# Varying a minibinder against a response regulatory domain

The target was a response regulatory domain-containing protein from Mesangiospermae.

Target sequence: MAAGRMGLGGEGSASPPPHVLAVDDSSVDRAVIASILRSSQFRVTAVDSGKRALELLGSEPNVSMIITDYWMPEMTGYELLKKVKESSRLKEIPVVIMSSENVPTRINRCLEEGAEDFLLKPVRPADVSRLCSRVLR

Starting minibinder: SSFFDFLDEIYDGFEEQLRSEAPNQKIFDILLKMLTDFFKAARDYFEAEADKLTEDEMYEIFLDKFTEFRKIIKKELKRLINQ

The two are predicted to dock like this:
């Protein structure tokens, strides 16, 4: 009886929650997005730079979505987007850009480079719900 | 996780930011008081209104007010540093 119960975990539709990598050098903004994503049933890893994001992507095989601030020291969210889309292994991961600024040329460039979406800060629960529909469906 | 956990997380992230940005303890204490007052008022308001608001409504109201507060505290930090 005791040993015979192994292997029954993960019954039916019990998939692990989607893992989102959140990237923002602002501790306040990082906390906001991580908290809202977690309240929407995502597993969230939050990092403070594009470099750390790439390091995590190198070791973590199951990231379902990347959401990144645009302006960050050393590596912008646009540069991070490009590196993800240049990688044959990572290019299928949806990348969402966040920004405090509504600049149409910047938005268009991100979308042309393969960004899934471009969101104005503060990101709101409705924004995440819309993203969730695309990621989880 | 609940909206009130969200308030705690944002408070902690903001305190961390202020601790790194303030050049001395006096400036930090001034800004920390502003932060604490804002979050106490926010928590009191949402606790009183919890039966009347959905969680999404709480997020929306808070994020609007928090956006304005961030502008105020950023301006105050700049003023205190430049004295």
């Amino acid at each position: 009886m005791a040993a015979g119960r192994m292997g029954l975990g993960g019954e039916g539709s019990a998939s692990p929650p989607p893992h989102v990598l959140a990237v923002d050098d602002s501790s306040v903004d990082r906390a906001v997005i991580a908290s809202i994503l977690r309240s929407s049933q995502f597993r969230v890893t939050a990092v403070d730079s594009g470099k750390r994001a790439l390091e995590l992507l190198g070791s973590e095989p199951n990231v379902s979505m990347i959401i990144t601030d645009y302006w960050m020291p050393e590596m912008t969210g646009y540069e991070l987007l490009k590196k993800v889309k240049e990688s044959s292994r990572l290019k299928e991961i949806p990348v969402v850009i966040m920004s405090s600024e509504n600049v149409p040329t910047r938005i268009n460039r991100c979308l042309e480079e393969g960004a899934e979406d471009f969101l104005l800060k503060p990101v709101r629960p409705a924004d995440v719900s819309r993203l969730c529909s695309r990621v989880l469906r | 996780s609940s909206f009130f956990d969200f308030l705690d997380e944002i408070y902690d992230g903001f305190e961390e930011q202020l601790r790194s940005e303030a050049p001395n303890q006096k400036i930090f204490d001034i800004l920390l008081k502003m932060l604490t007052d804002f979050f106490k008022a926010a928590r009191d308001y949402f606790e009183a209104e919890a039966d009347k608001l959905t969680e999404d409504e709480m997020y929306e109201i808070f994020l609007d007010k928090f956006t304005e507060f961030r502008k105020i505290i950023k301006k105050e930090l700049k003023r205190l540093i430049n004295q």

Every structure and every change in binding described here was predicted by computation, and none was checked by measurement.

## Binder helix 3 and the target's R124 loop

The first round changed E to K at position 60, in the binder's helix 3, and predicted binding was far weaker than for the starting design. The glutamate had rested against the target's R124 and formed a salt bridge with it. Lysine put a positive charge beside that positive arginine, probably replacing attraction with repulsion. The starting design remained the current lead, the best so far and the basis for the next substitution.

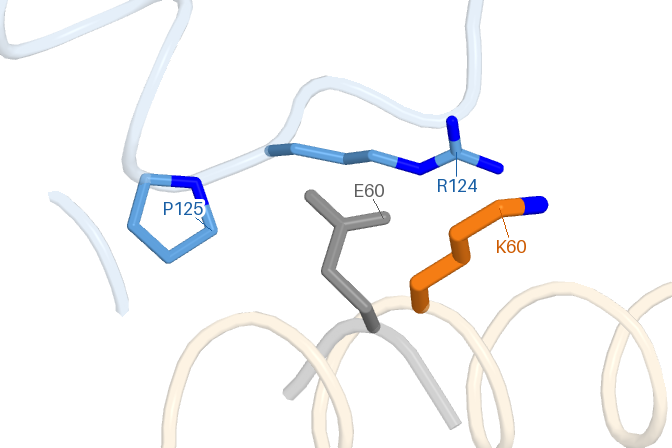
E to K at binder position 60, with the old side chain in gray, the new one in orange and target residues R124 and P125 in blue. These views use one predicted model apiece and draw its polar contacts as dashes; some don't hold up in repeat predictions, and the text doesn't count them.

Round two tried L to V at position 63, a turn along the same helix, and the variant was predicted to bind worse. Leucine had reached both P122 and R124 in the target's loop, whereas the shorter valine reached only P122. Farther away, the binder's G13 lost its backbone hydrogen bond to target S27, and its Q17 and R70 lost their packing against target V28. New contacts from binder E9 to target A31 and binder D56 to target P125 apparently did not compensate. Leucine's reach may help seat the whole binder, and it stayed.

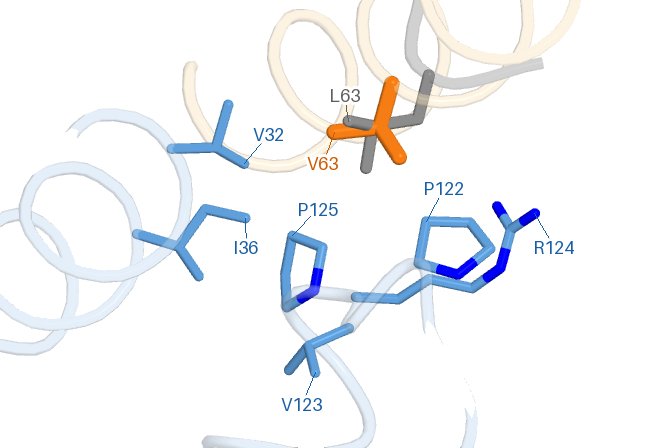
L to V at binder position 63, with target residues including P122 and R124.

In round three, E to W at position 60 gave a poorer predicted binder than the current lead. Tryptophan spread across the target's I36, V123, R124, P125 and V128, but the salt bridge was gone, and the binder's Y59 no longer lay against target P125. Touching more of the target is no guarantee of improvement. Here the ring probably did not repay the loss of a polar partner for R124, and it was dropped.

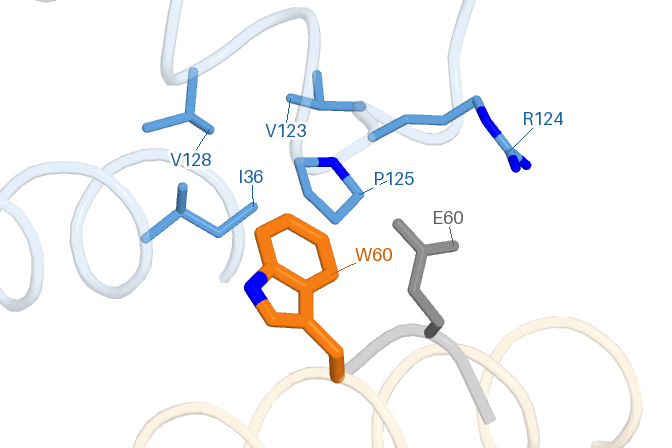
E to W at binder position 60, with target residues I36, V123, R124, P125 and V128.

## Polar positions on the binder

Round four substituted E to Y at position 9, in helix 1, and left predicted binding about the same. Glutamate had made a hydrogen bond to the target's S35, while tyrosine leaned on the target's A31 instead. The two interactions may have been of similar value, or neither may have mattered much. The current lead kept its glutamate.

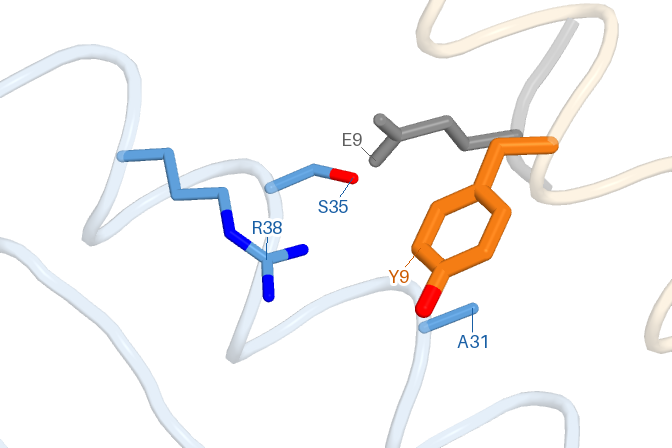
E to Y at binder position 9, with target residues A31, S35 and R38.

The fifth round changed S to Q at position 1, and the result was about as likely to bind, by the model. Serine, in the loop at the binder's N-terminus, had only grazed the target's S39, and glutamine found no lasting contact. Chain ends are often mobile, which could explain the indifference. The substitution was not kept.

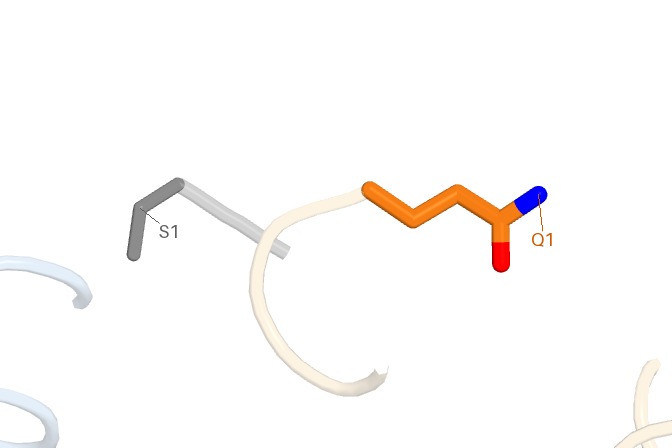
S to Q at binder position 1, with the old binder laid onto the new pose and no target residue near enough to draw.

Round six tried E to N at position 60, and this design was predicted to bind better. The salt bridge to the target's R124 became a hydrogen bond, and the binder's D56 settled against target P125. Taken with lysine and tryptophan, this suggests that the site suits a compact polar group able to accept a hydrogen bond from arginine. A negative charge may have been unnecessary because the binder's D64 already paired with R124. The N60 variant became the current lead.

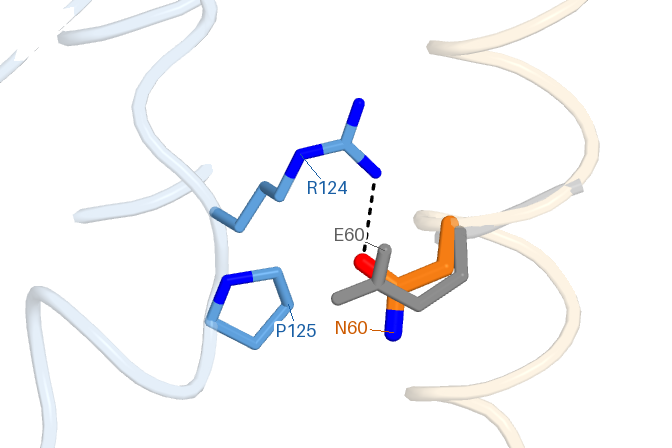
E to N at binder position 60, with target residues R124 and P125.

In round seven, Q to E at position 17, in helix 1, made no appreciable difference to predicted binding against this new lead. Both side chains lay against the target's V28, and glutamate added a hydrogen bond to the target's S26. A charged group gives up favorable interactions with water to make such a bond, which may have cancelled the gain. Glutamine stayed.

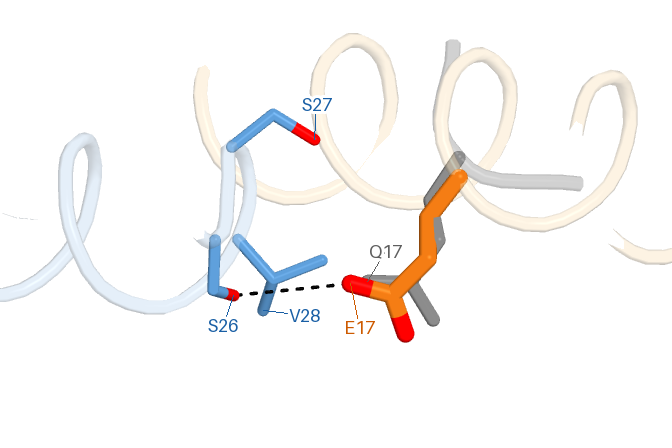
Q to E at binder position 17, with target residues S26, S27 and V28.

Round eight changed E to H at position 9, and predicted binding was essentially unchanged. In the current lead, glutamate only brushed the target's A31 and S35, and histidine did the same. Together with the tyrosine result, this pointed to a tolerant position. Histidine was not carried forward.

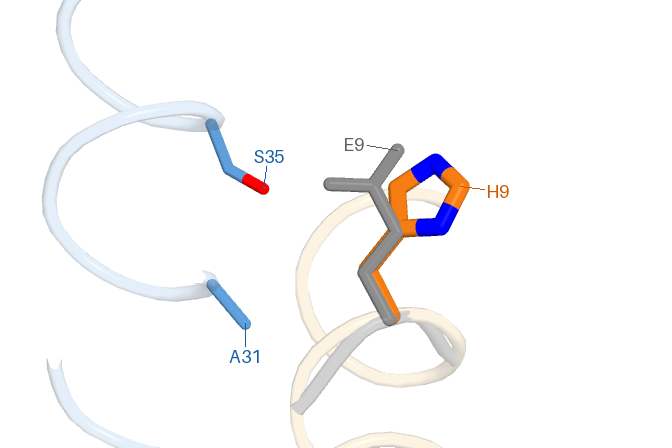
E to H at binder position 9, with target residues A31 and S35.

## The salt bridges to the target's D29 and R124

The ninth round made the substitution R to K at position 70, in helix 3, and the variant was predicted to bind more weakly. Arginine had done two jobs, forming a salt bridge with the target's D29 while lying against the neighboring V28. Lysine preserved the salt bridge but lost the packing. Charge alone therefore seemed insufficient, perhaps because arginine's longer side chain and flat tip cover surface that lysine cannot. The current lead retained R70.

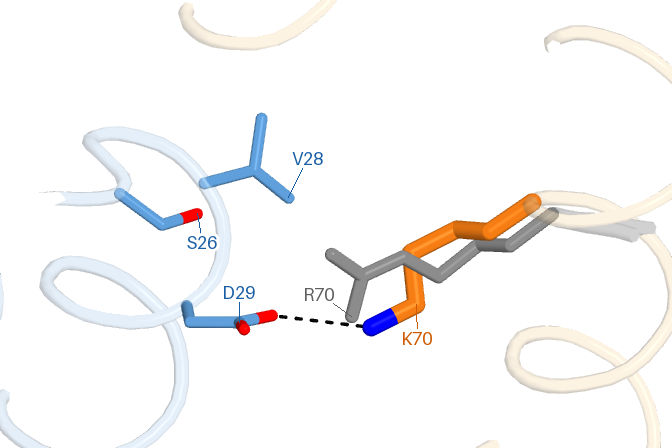
R to K at binder position 70, with target residues S26, V28 and D29.

In round ten, D to Q at position 64, also in helix 3, produced a far poorer predicted binder. Aspartate had formed a salt bridge with the target's R124, which the longer, neutral glutamine hardly touched. The contact between binder D56 and target P125 disappeared too. With asparagine already at position 60, this substitution removed the binder's remaining salt bridge to R124, a likely reason for the large cost. It was discarded.

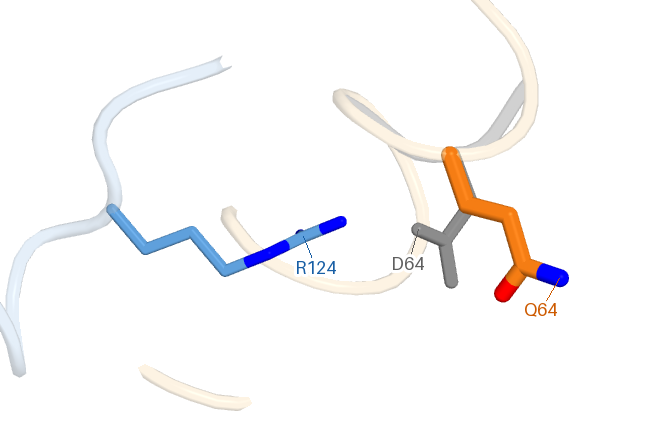
D to Q at binder position 64, with target residue R124.

Round eleven tried D to S at position 64, and the design was less likely to bind than the current lead, by the model. Serine is short and uncharged, and the salt bridge to target R124 gave way to no stable contact at all. The binder's D56 did keep its place against target P125 this time, which may be why the penalty was milder than with glutamine. Aspartate stayed.

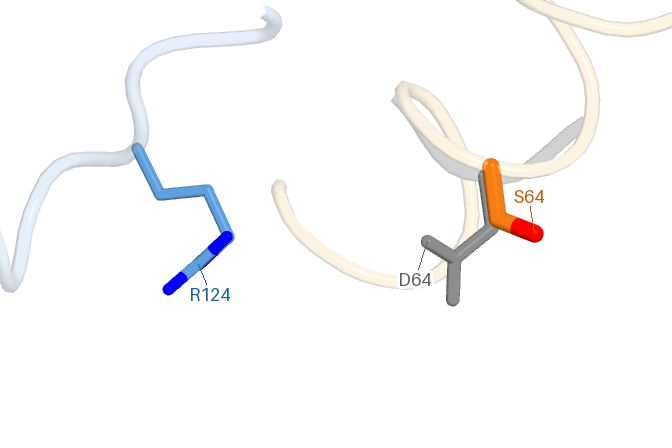
D to S at binder position 64, with target residue R124.

With R to Y at position 70, in round twelve, predicted binding was much weaker. Tyrosine held on to the packing against the target's V28 but could not form the salt bridge to D29, the reverse of what lysine had done. The comparison suggests that the charge pair was the more valuable of arginine's two roles, although both appeared to count. The current lead was unchanged.

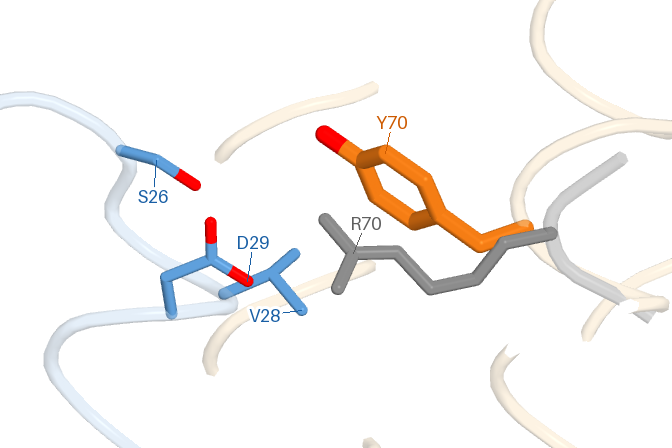
R to Y at binder position 70, with target residues S26, V28 and D29.

Round thirteen changed D to L at position 64, and the variant was predicted to bind far worse. Leucine branches much as aspartate does, but it offers no charge to the target's R124, and it made no persistent contact with the target. As with glutamine, binder D56 also came away from target P125. Amide, hydroxyl and hydrocarbon side chains had all fallen short here, pointing to the negative charge as the important feature. D64 was retained.

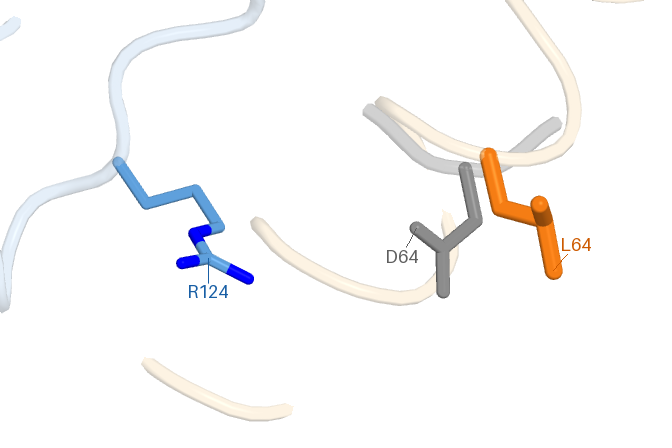
D to L at binder position 64, with target residue R124.

## The nonpolar patch around the target's V28 and V32

In round fourteen, F to L at position 66, in helix 3, gave a better predicted binder. Phenylalanine had pressed against the target's V28, whereas leucine only skimmed V28 and V32. The new interactions appeared over on helix 1, where binder E16 formed a salt bridge with target R30 and binder Q17 made a backbone hydrogen bond to target S27. The local contacts alone do not explain the gain, but removing the bulky ring may have let helix 1 sit more favorably on the target. L66 joined N60 in the current lead.

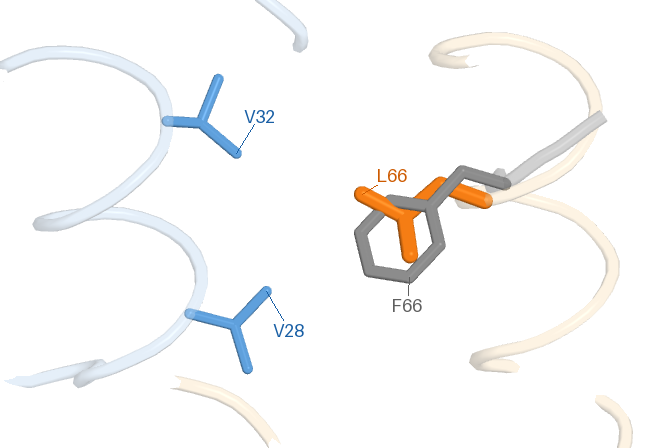
F to L at binder position 66, with target residues V28 and V32.

Round fifteen tried I to V at position 10, in helix 1, and the design was predicted to bind more tightly than the current lead. Isoleucine had touched the target's A31 and V32, while valine, one carbon smaller, kept only V32. No new contact accounts for the improvement. One possibility is that valine fitted more comfortably in a narrow space between the binder and target helices. It was carried forward alongside N60 and L66.

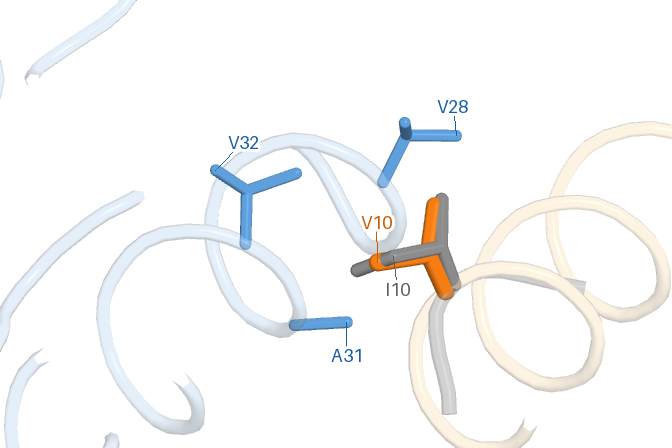
I to V at binder position 10, with target residues V28, A31 and V32.

Round sixteen changed V to F at position 10, and predicted binding was far weaker. The ring lay against the target's V28 instead of V32, and other contacts shifted. Binder F6 traded target I36 for A31, binder E9 lost its hydrogen bond to target S35 as binder Y59 gained one, and binder E16 came off target S27. Such a broad rearrangement suggests that the ring was too large for the site, in keeping with valine's advantage over isoleucine. Valine stayed.

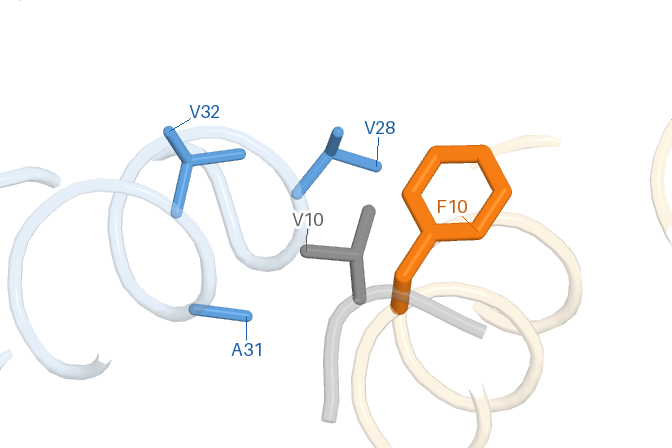
V to F at binder position 10, with target residues V28, A31 and V32.

## The interface as a whole

The best design came from round fifteen and combined I to V at position 10, E to N at position 60 and F to L at position 66. It was predicted to bind far better than the starting design, and its interface was modelled with confidence.

Best design: SSFFDFLDEVYDGFEEQLRSEAPNQKIFDILLKMLTDFFKAARDYFEAEADKLTEDEMYNIFLDKLTEFRKIIKKELKRLINQ

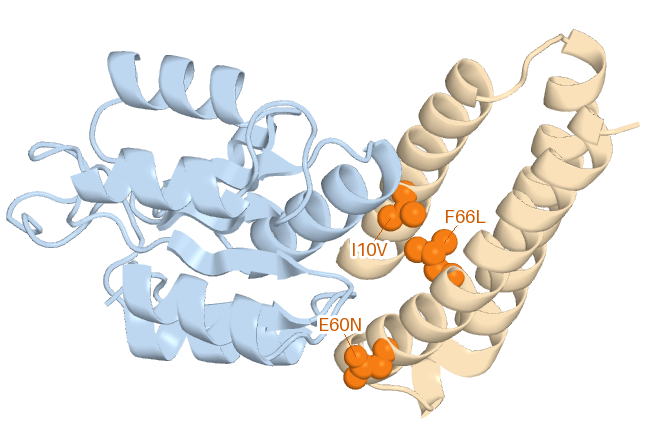
The whole final complex, with the target in pale blue, the binder in pale orange and the side chains that differ from the start as orange spheres.

The predictions favor a binder that covers the target's V28, V32 and I36, along with the loop prolines P122 and P125, using nonpolar side chains of suitable size. In the best design, binder F6, V10, F14, Y59 and L63 supplied much of that surface, though F6, F14 and Y59 were never varied. Valine is preferred at position 10 and leucine at 66, with phenylalanine best avoided at both. Smaller is not always favored, since position 63 did better with leucine than with valine.

Around that patch, the predictions favor aspartate at binder position 64 to pair with target R124, and arginine at 70 to pair with target D29 while covering V28. Position 60 suits a compact hydrogen-bonding residue such as asparagine, and a positive charge or bulky ring there is best avoided. On helix 1, the best design also linked binder G13 and Q17 to target S27 through backbone hydrogen bonds, and binder E16 to target R30 through a salt bridge. Positions 1, 9 and 17 tolerated the substitutions tried, so the predictions leave some freedom there, while favoring a close fit at positions 10, 63 and 66 and intact charges at 64 and 70.